Binding a Lokiarchaeota PCI domain-containing protein with a helical minibinder

The target is a PCI domain-containing protein from Candidatus Lokiarchaeota archaeon, and the sequence used here may represent just one of its domains.

Target sequence: MNIEEFIKQLNKAQDLMSQEKYKEAIVLLEELKEIDKETNLNYNLTHRLYQLSSNCQSLYNQKIILMHINEISKNSTSLTLQKLNQILKDEFKINLEEKILVREIELLILRGLLSCRIEDNKILF

The binder is an 86-residue minibinder with three helices.

Starting design: SGELIKEIKEDYEEAKKQAAEAKTRREKIKVLLKAVLKWINIEAFFEGAHNKTKGKKLKKMKKEFKDLATAFIEKLLALARKVLAQ

The site is mostly helical. One part, running from target D36 to S58, mixes the aromatic rings of Y43, H47 and Y50 with polar residues such as Q51, S54 and N55. The other, from K99 to R111, sets the charges of R103 and E106 beside the nonpolar L107 and L110. The binder's second helix spans both parts, while its third helix meets target E106 and L110.

Every structure and outcome described here is a computational prediction, and none has been measured. Each trial edits the working design, the best one up to that point, and is compared with it.

The first trial, F45Y+N51D, is predicted to be neutral. Binder F45, in the second helix, lies among target Y43, T46, H47 and Y50, whereas tyrosine keeps only the contact with H47. Binder position 51 has no persistent contact as either asparagine or aspartate. The broad aromatic contact of the phenylalanine may therefore be worth less than it appears. The starting design remains the working design.

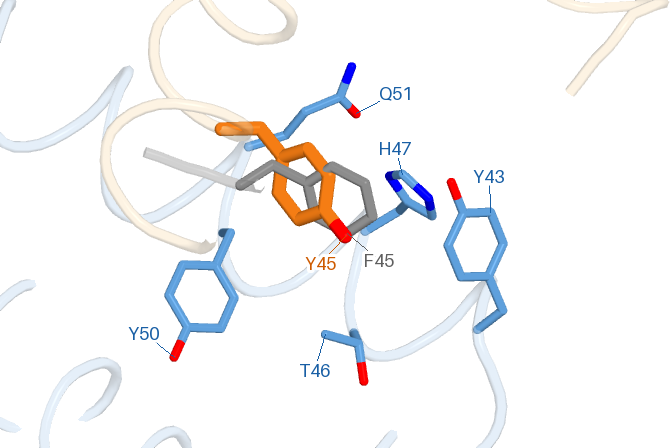
F45Y beside target Y43, T46, H47, Y50 and Q51, with the old side chain in gray, the new one in orange and the target's residues in blue. Dashes in these pictures mark polar contacts in a single prediction; the text goes by what most predictions agree on, which may be fewer bonds.

With I29F+L77I, the modelled interface deteriorates. Binder I29, in the second helix, rests against target L110, and binder L77, in the third, only grazes target L107 and L110. Both edits change the shape of a nonpolar side chain near the same leucine, which could disturb the fit. The variant cannot be placed reliably on the target, however, so there are no new contacts to test that idea. Neither edit is kept.

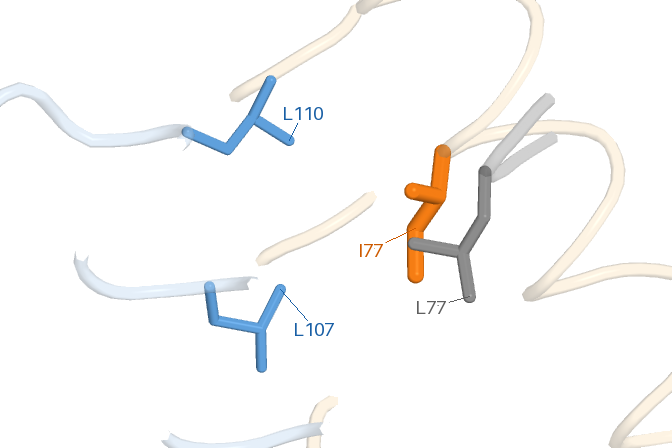
L77I near target L107 and L110.

I40K+A49L is predicted to be strongly beneficial. Binder I40 lay against target R103; the lysine instead hydrogen-bonds to the backbone and side chain of target S54 and to N55, and also touches L107. Its long chain and terminal amine seem well suited to polar groups beside a nonpolar surface. Further along the second helix, leucine reaches target Y43 where alanine had no lasting contact. The binder shifts, bringing its E47 and N51 onto target Y50 and taking its F45 off target T46. The trial cannot divide the credit, and both edits enter the working design.

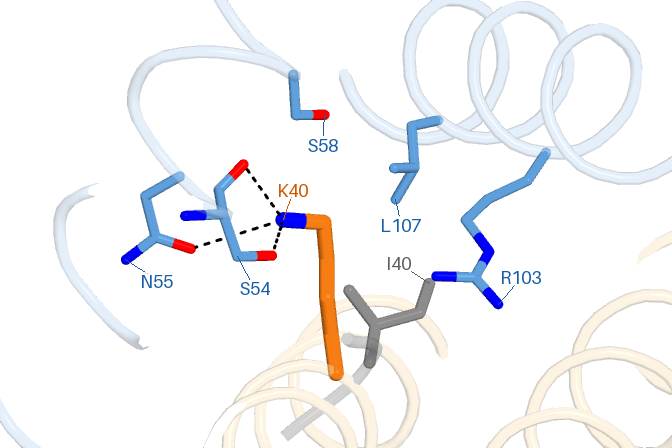
I40K with target S54, N55, S58, R103 and L107.

The predicted effect of L33V+A44R is strongly negative. Binder L33 sits against target L110 and R111, and binder A44 against target Y50. Valine shortens the first side chain, while arginine puts a long, charged one where a methyl group met an aromatic ring. Crowding at position 44 is plausible, but the prediction yields no dependable arrangement in which to see it. The working design stands.

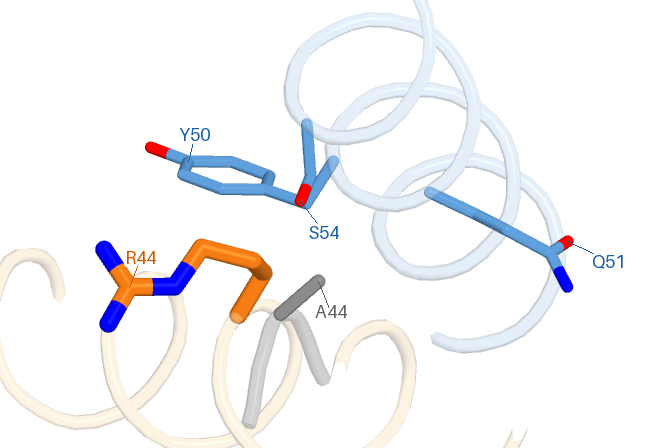
A44R near target Y50, Q51 and S54.

K40I+F45K is predicted to be highly deleterious. Isoleucine cannot supply the side-chain hydrogen bonds that binder K40 makes to target S54 and N55, and lysine at position 45 replaces a ring lying against target H47 with a positive charge. Either change could matter, and the variant's position on the target is too uncertain to separate them. Both are discarded.

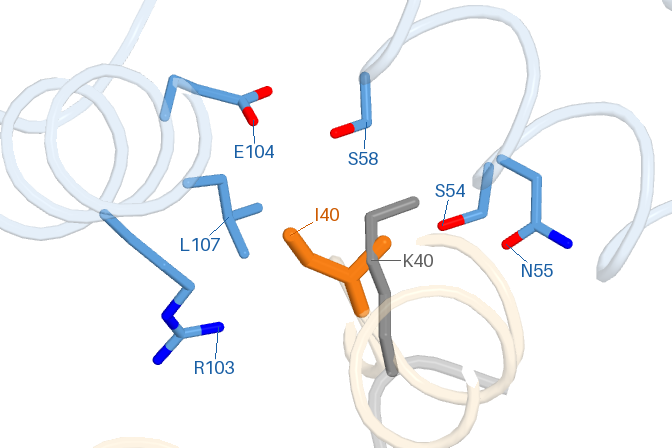
K40I among target S54, N55, S58, R103, E104 and L107.

Under K40S+F45Y, the modelled interface deteriorates sharply. The short serine gives up the lysine's contacts with target S54, N55 and L107, and bonds instead to S58 and, through backbone, to R103. The tyrosine adds a hydrogen bond to target H47 and contacts with Y50 and Q51, but the binder shifts and its E47 and N51 lose their interactions with Y50. Since F45Y was part of a neutral pair earlier, the loss of lysine is the likelier cause. The pair is dropped.

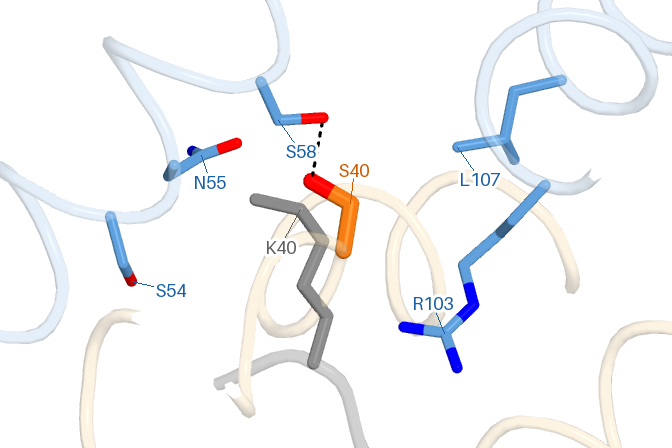
K40S with target S54, N55, S58, R103 and L107.

For L33M+V36Y, the predicted effect is negative. Methionine keeps the contact of binder L33 with target L110 but not the one with R111. One helical turn away, tyrosine settles against target L107, which valine only brushed. Binder N41 gains a hydrogen bond to target Q51, while binder I73 leaves target R103. The added bulk may fill one gap at the expense of the surrounding fit, and the edits are not retained.

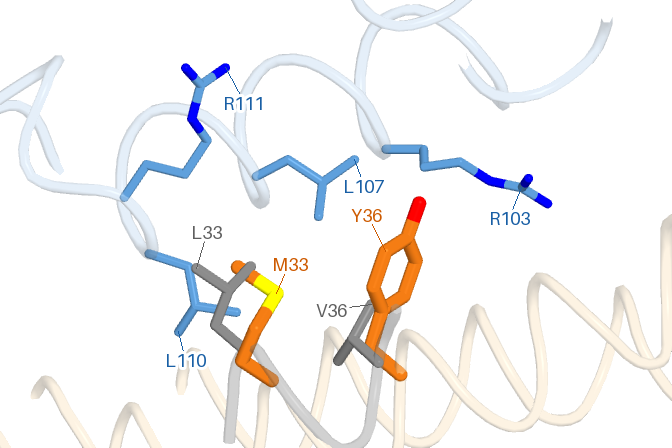
L33M+V36Y facing target R103, L107, L110 and R111.

F65N is predicted to be beneficial. This position lies in the binder's third helix, and neither phenylalanine nor asparagine makes a sustained contact with the target, so the contacts do not explain the gain. An indirect effect on how the binder's helices sit together is possible. F65N joins the working design.

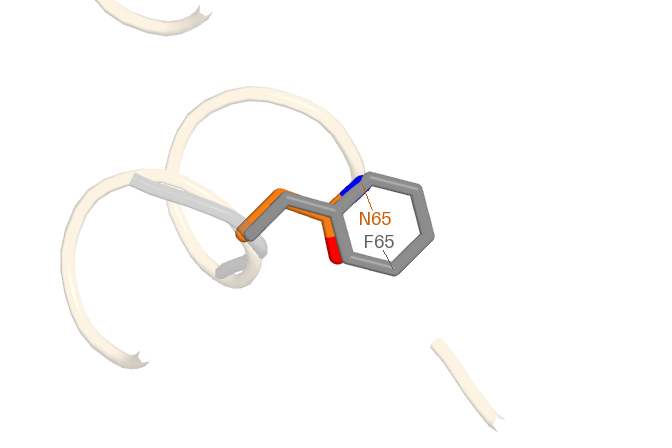
F65N, with no target residue close enough to be drawn.

T70V+L84M has a large negative predicted effect. Both positions are in the third helix, at the fringe of the interface. Threonine and valine alike just reach target R103, and methionine keeps a faint contact with target I109 while losing the one leucine had with L110. Binder L77 gains a contact with R103, but binder N41 parts from target Q51, and binder A44 and N51 no longer lie against target Y50. Small changes on one helix thus seem able to unsettle another. Neither is carried forward.

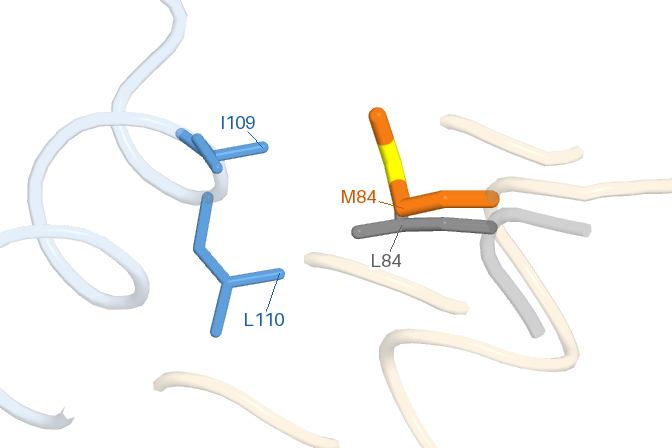
L84M near target I109 and L110.

The modelled interface deteriorates greatly with I73F+L84W. Binder I73 lies against target R103, and binder L84 skims target I109 and L110. Both edits put larger, rigid rings on the third helix, which may lack room for them, though the model offers no trustworthy placement to confirm this. The working design is unchanged.

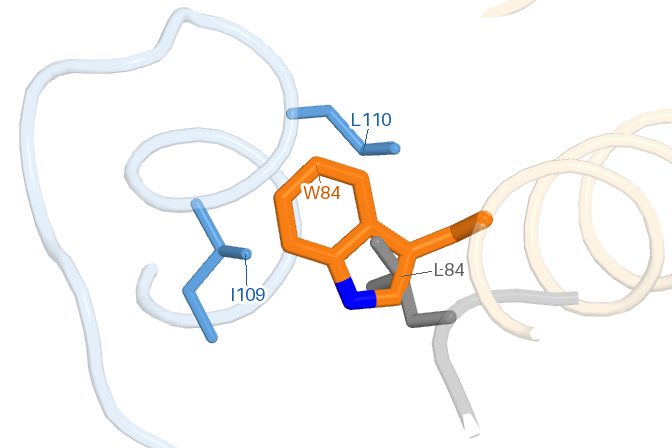
L84W near target I109 and L110.

With E13A+F45S, the modelled interface improves. Position 13, in the binder's first helix, has no regular target contact before or after. Serine at position 45 keeps the contact with target H47 and adds a hydrogen bond to Q51. Around it, binder N41 bonds to target N55, binder A44 meets Q51 and binder L49 meets H47. A small polar side chain may let the second helix seat more closely, although a contribution from E13A cannot be excluded. Both edits are adopted.

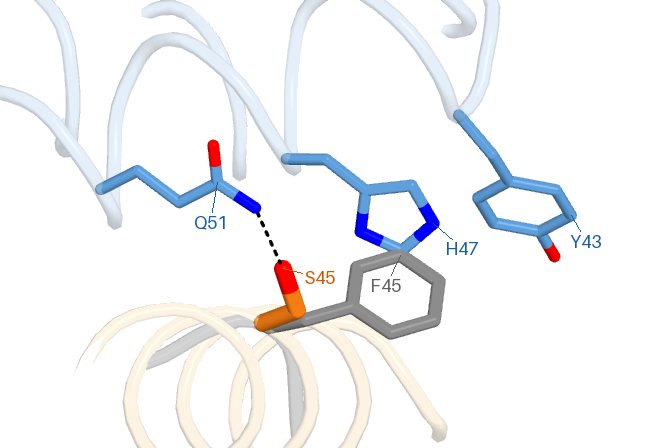
F45S with target Y43, H47 and Q51.

E43S+K52M is predicted to be deleterious. Binder E43 forms a salt bridge with target R103 that serine does not replace, and binder I73 also loses R103. Binder K52 forms a salt bridge with target D36 and a hydrogen bond with T46; methionine offers only close contact with target N40, Y43 and T46. Removing charge pairs from both parts of the site is a reasonable explanation, but their shares are unknown. The edits are set aside.

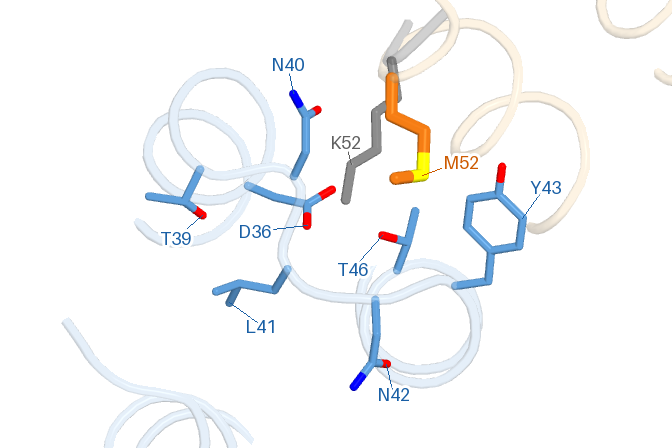
K52M among target D36, N40, Y43 and T46.

The predicted effect of E43R+S45D is severely negative. Arginine puts a positive charge where binder E43 paired with the positive target R103, so repulsion is a likely contributor. Aspartate introduces a charge where binder S45 touched target H47 and bonded to Q51. No credible binding arrangement emerges to show what either does, and the working design stays as it is.

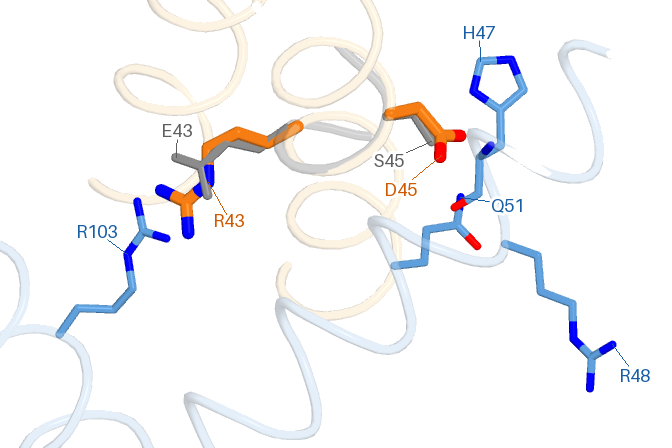
S45D+E43R, laid onto the earlier design's pose, with target H47, R48, Q51 and R103.

L33V+N41Y makes the modelled interface deteriorate. The shorter valine still meets target L110 but no longer R111. Tyrosine preserves the contact of binder N41 with target Q51 and forfeits its hydrogen bond to N55. Next door, binder K40 exchanges its bonds to target S54 for one to S58. A new salt bridge between binder E74 and target K99 apparently does not make up for these losses, and the pair is rejected.

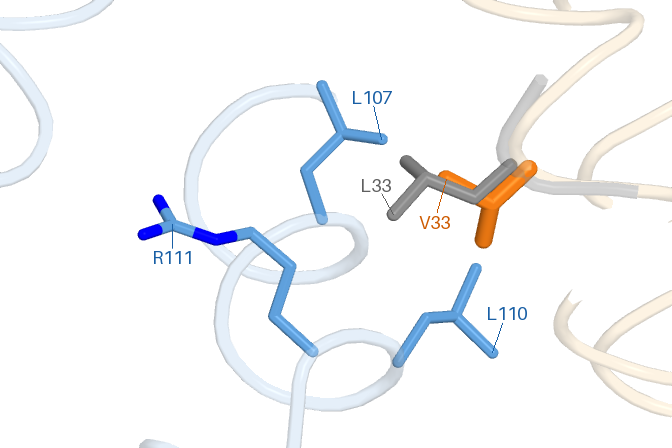
L33V beside target L107, L110 and R111.

For L49N+L77I, the prediction is a deleterious effect. Asparagine trades the leucine's nonpolar contacts with target Y43 and H47 for a hydrogen bond to H47. Isoleucine at position 77 keeps target E106 but loses R103. Binder K40 again moves from target S54 to S58, this time coming close to the like charge of R103, and the salt bridge from binder E74 to target K99 reappears. Poorer packing and a displaced lysine could both contribute. Neither edit is taken up.

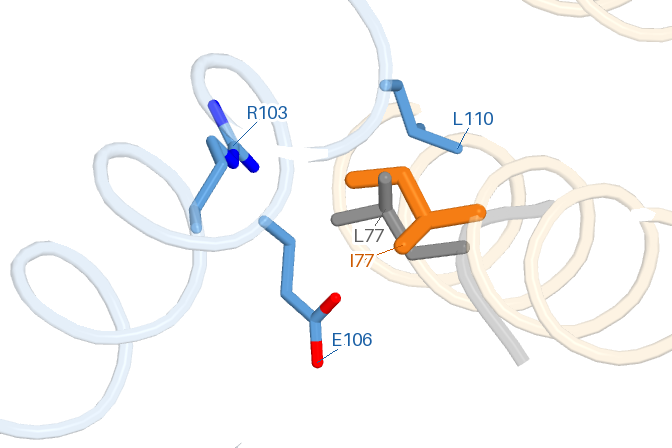
L77I with target R103, E106 and L110.

K40L+N41Y is predicted to be very deleterious. Leucine lies against target R103 and L107 in place of the lysine's bonds to S54, and tyrosine retains neither of the asparagine's partners, target Q51 and N55. Binder A44 also loses target Y50 and Q51, and binder K52 its bond to target T46. This polar stretch appears to be poorly served by bulky, less polar side chains. The working design keeps K40 and N41.

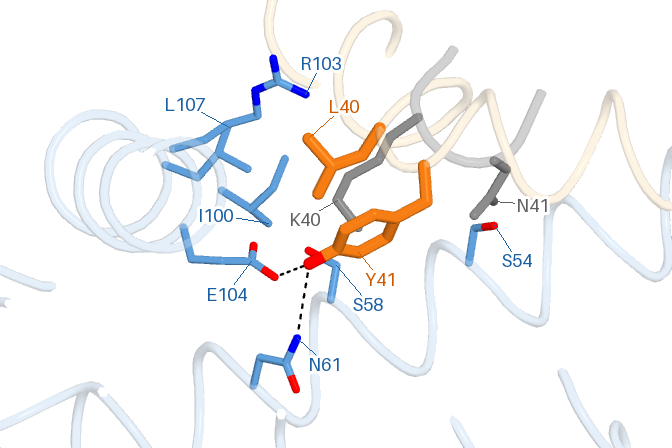
N41Y+K40L, with the old binder laid onto the new pose, near target S54, S58, R103 and L107.

K40T has a strongly negative predicted effect. Threonine makes a backbone hydrogen bond with target S54 and touches S58, but lacks the lysine's reach and charge. Binder N41 loses target N55 and binder A44 loses target Y50 and Q51, despite gains such as binder V36 meeting target L107. As a single edit, it isolates the importance of lysine here and suggests that K40 helps position its neighbors. It is not kept.

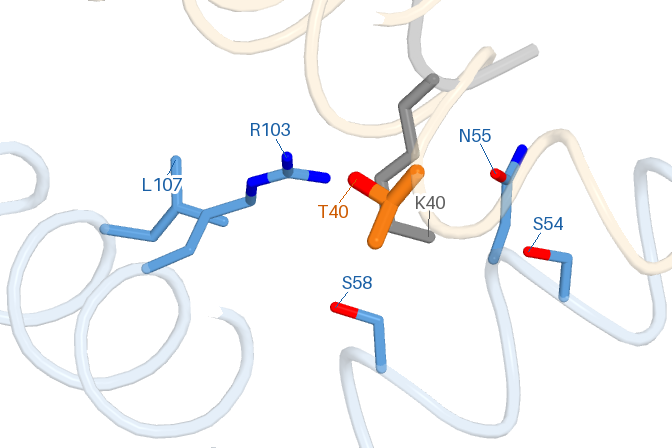
K40T with target S54, N55, S58, R103 and L107.

I29W is predicted to be neutral. Tryptophan maintains the isoleucine's contact with target L110 and extends to G112. This edge of the interface seems to have room for a large ring without rewarding it, which makes bulk at position 29 a less likely explanation for the earlier result with I29F+L77I. The working design retains isoleucine.

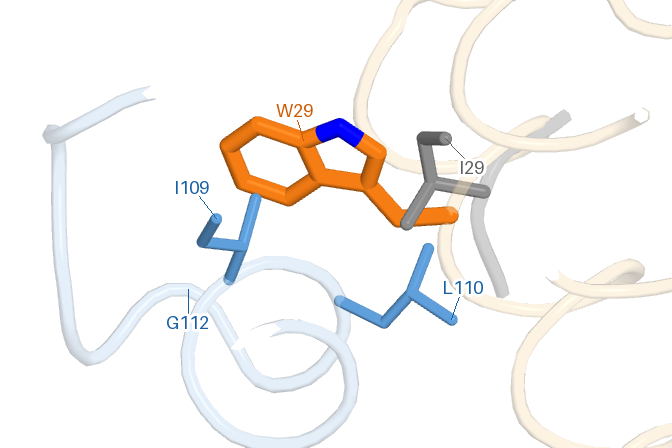
I29W beside target I109, L110 and G112.

With K52N, the modelled interface neither improves nor deteriorates appreciably. Asparagine replaces the lysine's salt bridge to target D36 with a hydrogen bond and gives up Y43 and T46. Elsewhere, binder K40 meets target L107 and binder E74 pairs with target K99, which may compensate. A positive charge at position 52 appears dispensable, so the lost E43 salt bridge becomes the stronger suspect in E43S+K52M, although methionine was never tried alone. K52 stays.

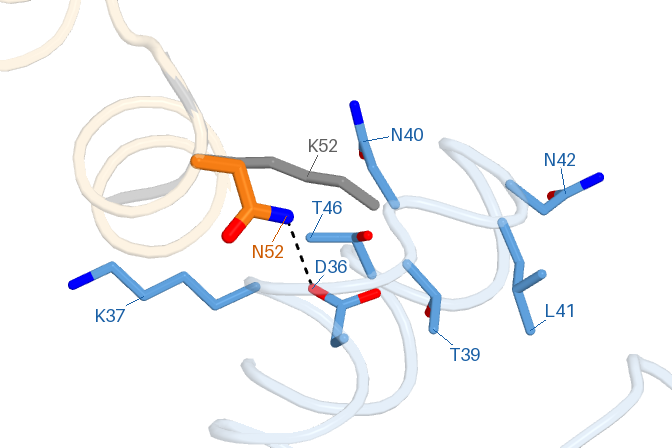
K52N near target D36, T39, N40 and T46.

The best design overall carries E13A+I40K+F45S+A49L+F65N. Its interface is modelled with confidence and is predicted to be much better than that of the starting design.

Final design: SGELIKEIKEDYAEAKKQAAEAKTRREKIKVLLKAVLKWKNIEASFEGLHNKTKGKKLKKMKKENKDLATAFIEKLLALARKVLAQ

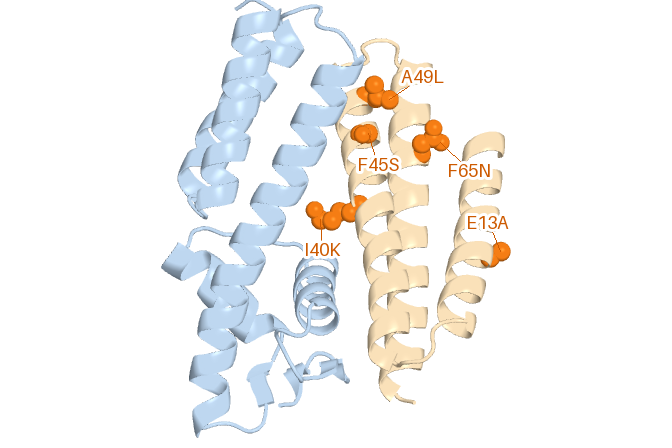
The whole final complex, with the target in pale blue, the binder in pale orange and the side chains that differ from the start as orange spheres.

Against this target, the predictions most clearly favor lysine at binder position 40, hydrogen-bonded to target S54. Every variant that replaces it, whether with a nonpolar or a short polar residue, fares much worse. Around it they favor small or polar side chains: N41 for target Q51 and N55, A44 against Y50 and Q51, and S45 beside H47 and Q51. Binder L49 supplies a nonpolar partner for target Y43 and H47, while binder E47 and N51 meet target Y50. These preferences rest on paired edits or on contacts alone, and so are less certain than the one for lysine.

Elsewhere the favored design matches charges, with binder E43 opposite target R103 and binder R81 opposite target E106, though R81 is never varied. Position 52 can meet target D36 with either lysine or asparagine. Aliphatic side chains complete the interface, with binder I29, L33 and A80 at target L110 and binder I73 and L77 at target R103; position 29 also accepts tryptophan. Away from the target, asparagine is preferred to phenylalanine at position 65. The predictions caution against a positive charge at position 43, a charge at 44 or 45, tyrosine at 41, replacing the leucines at 33, 49 or 77, and larger rings at 73 and 84, though each of these is seen only alongside a second edit.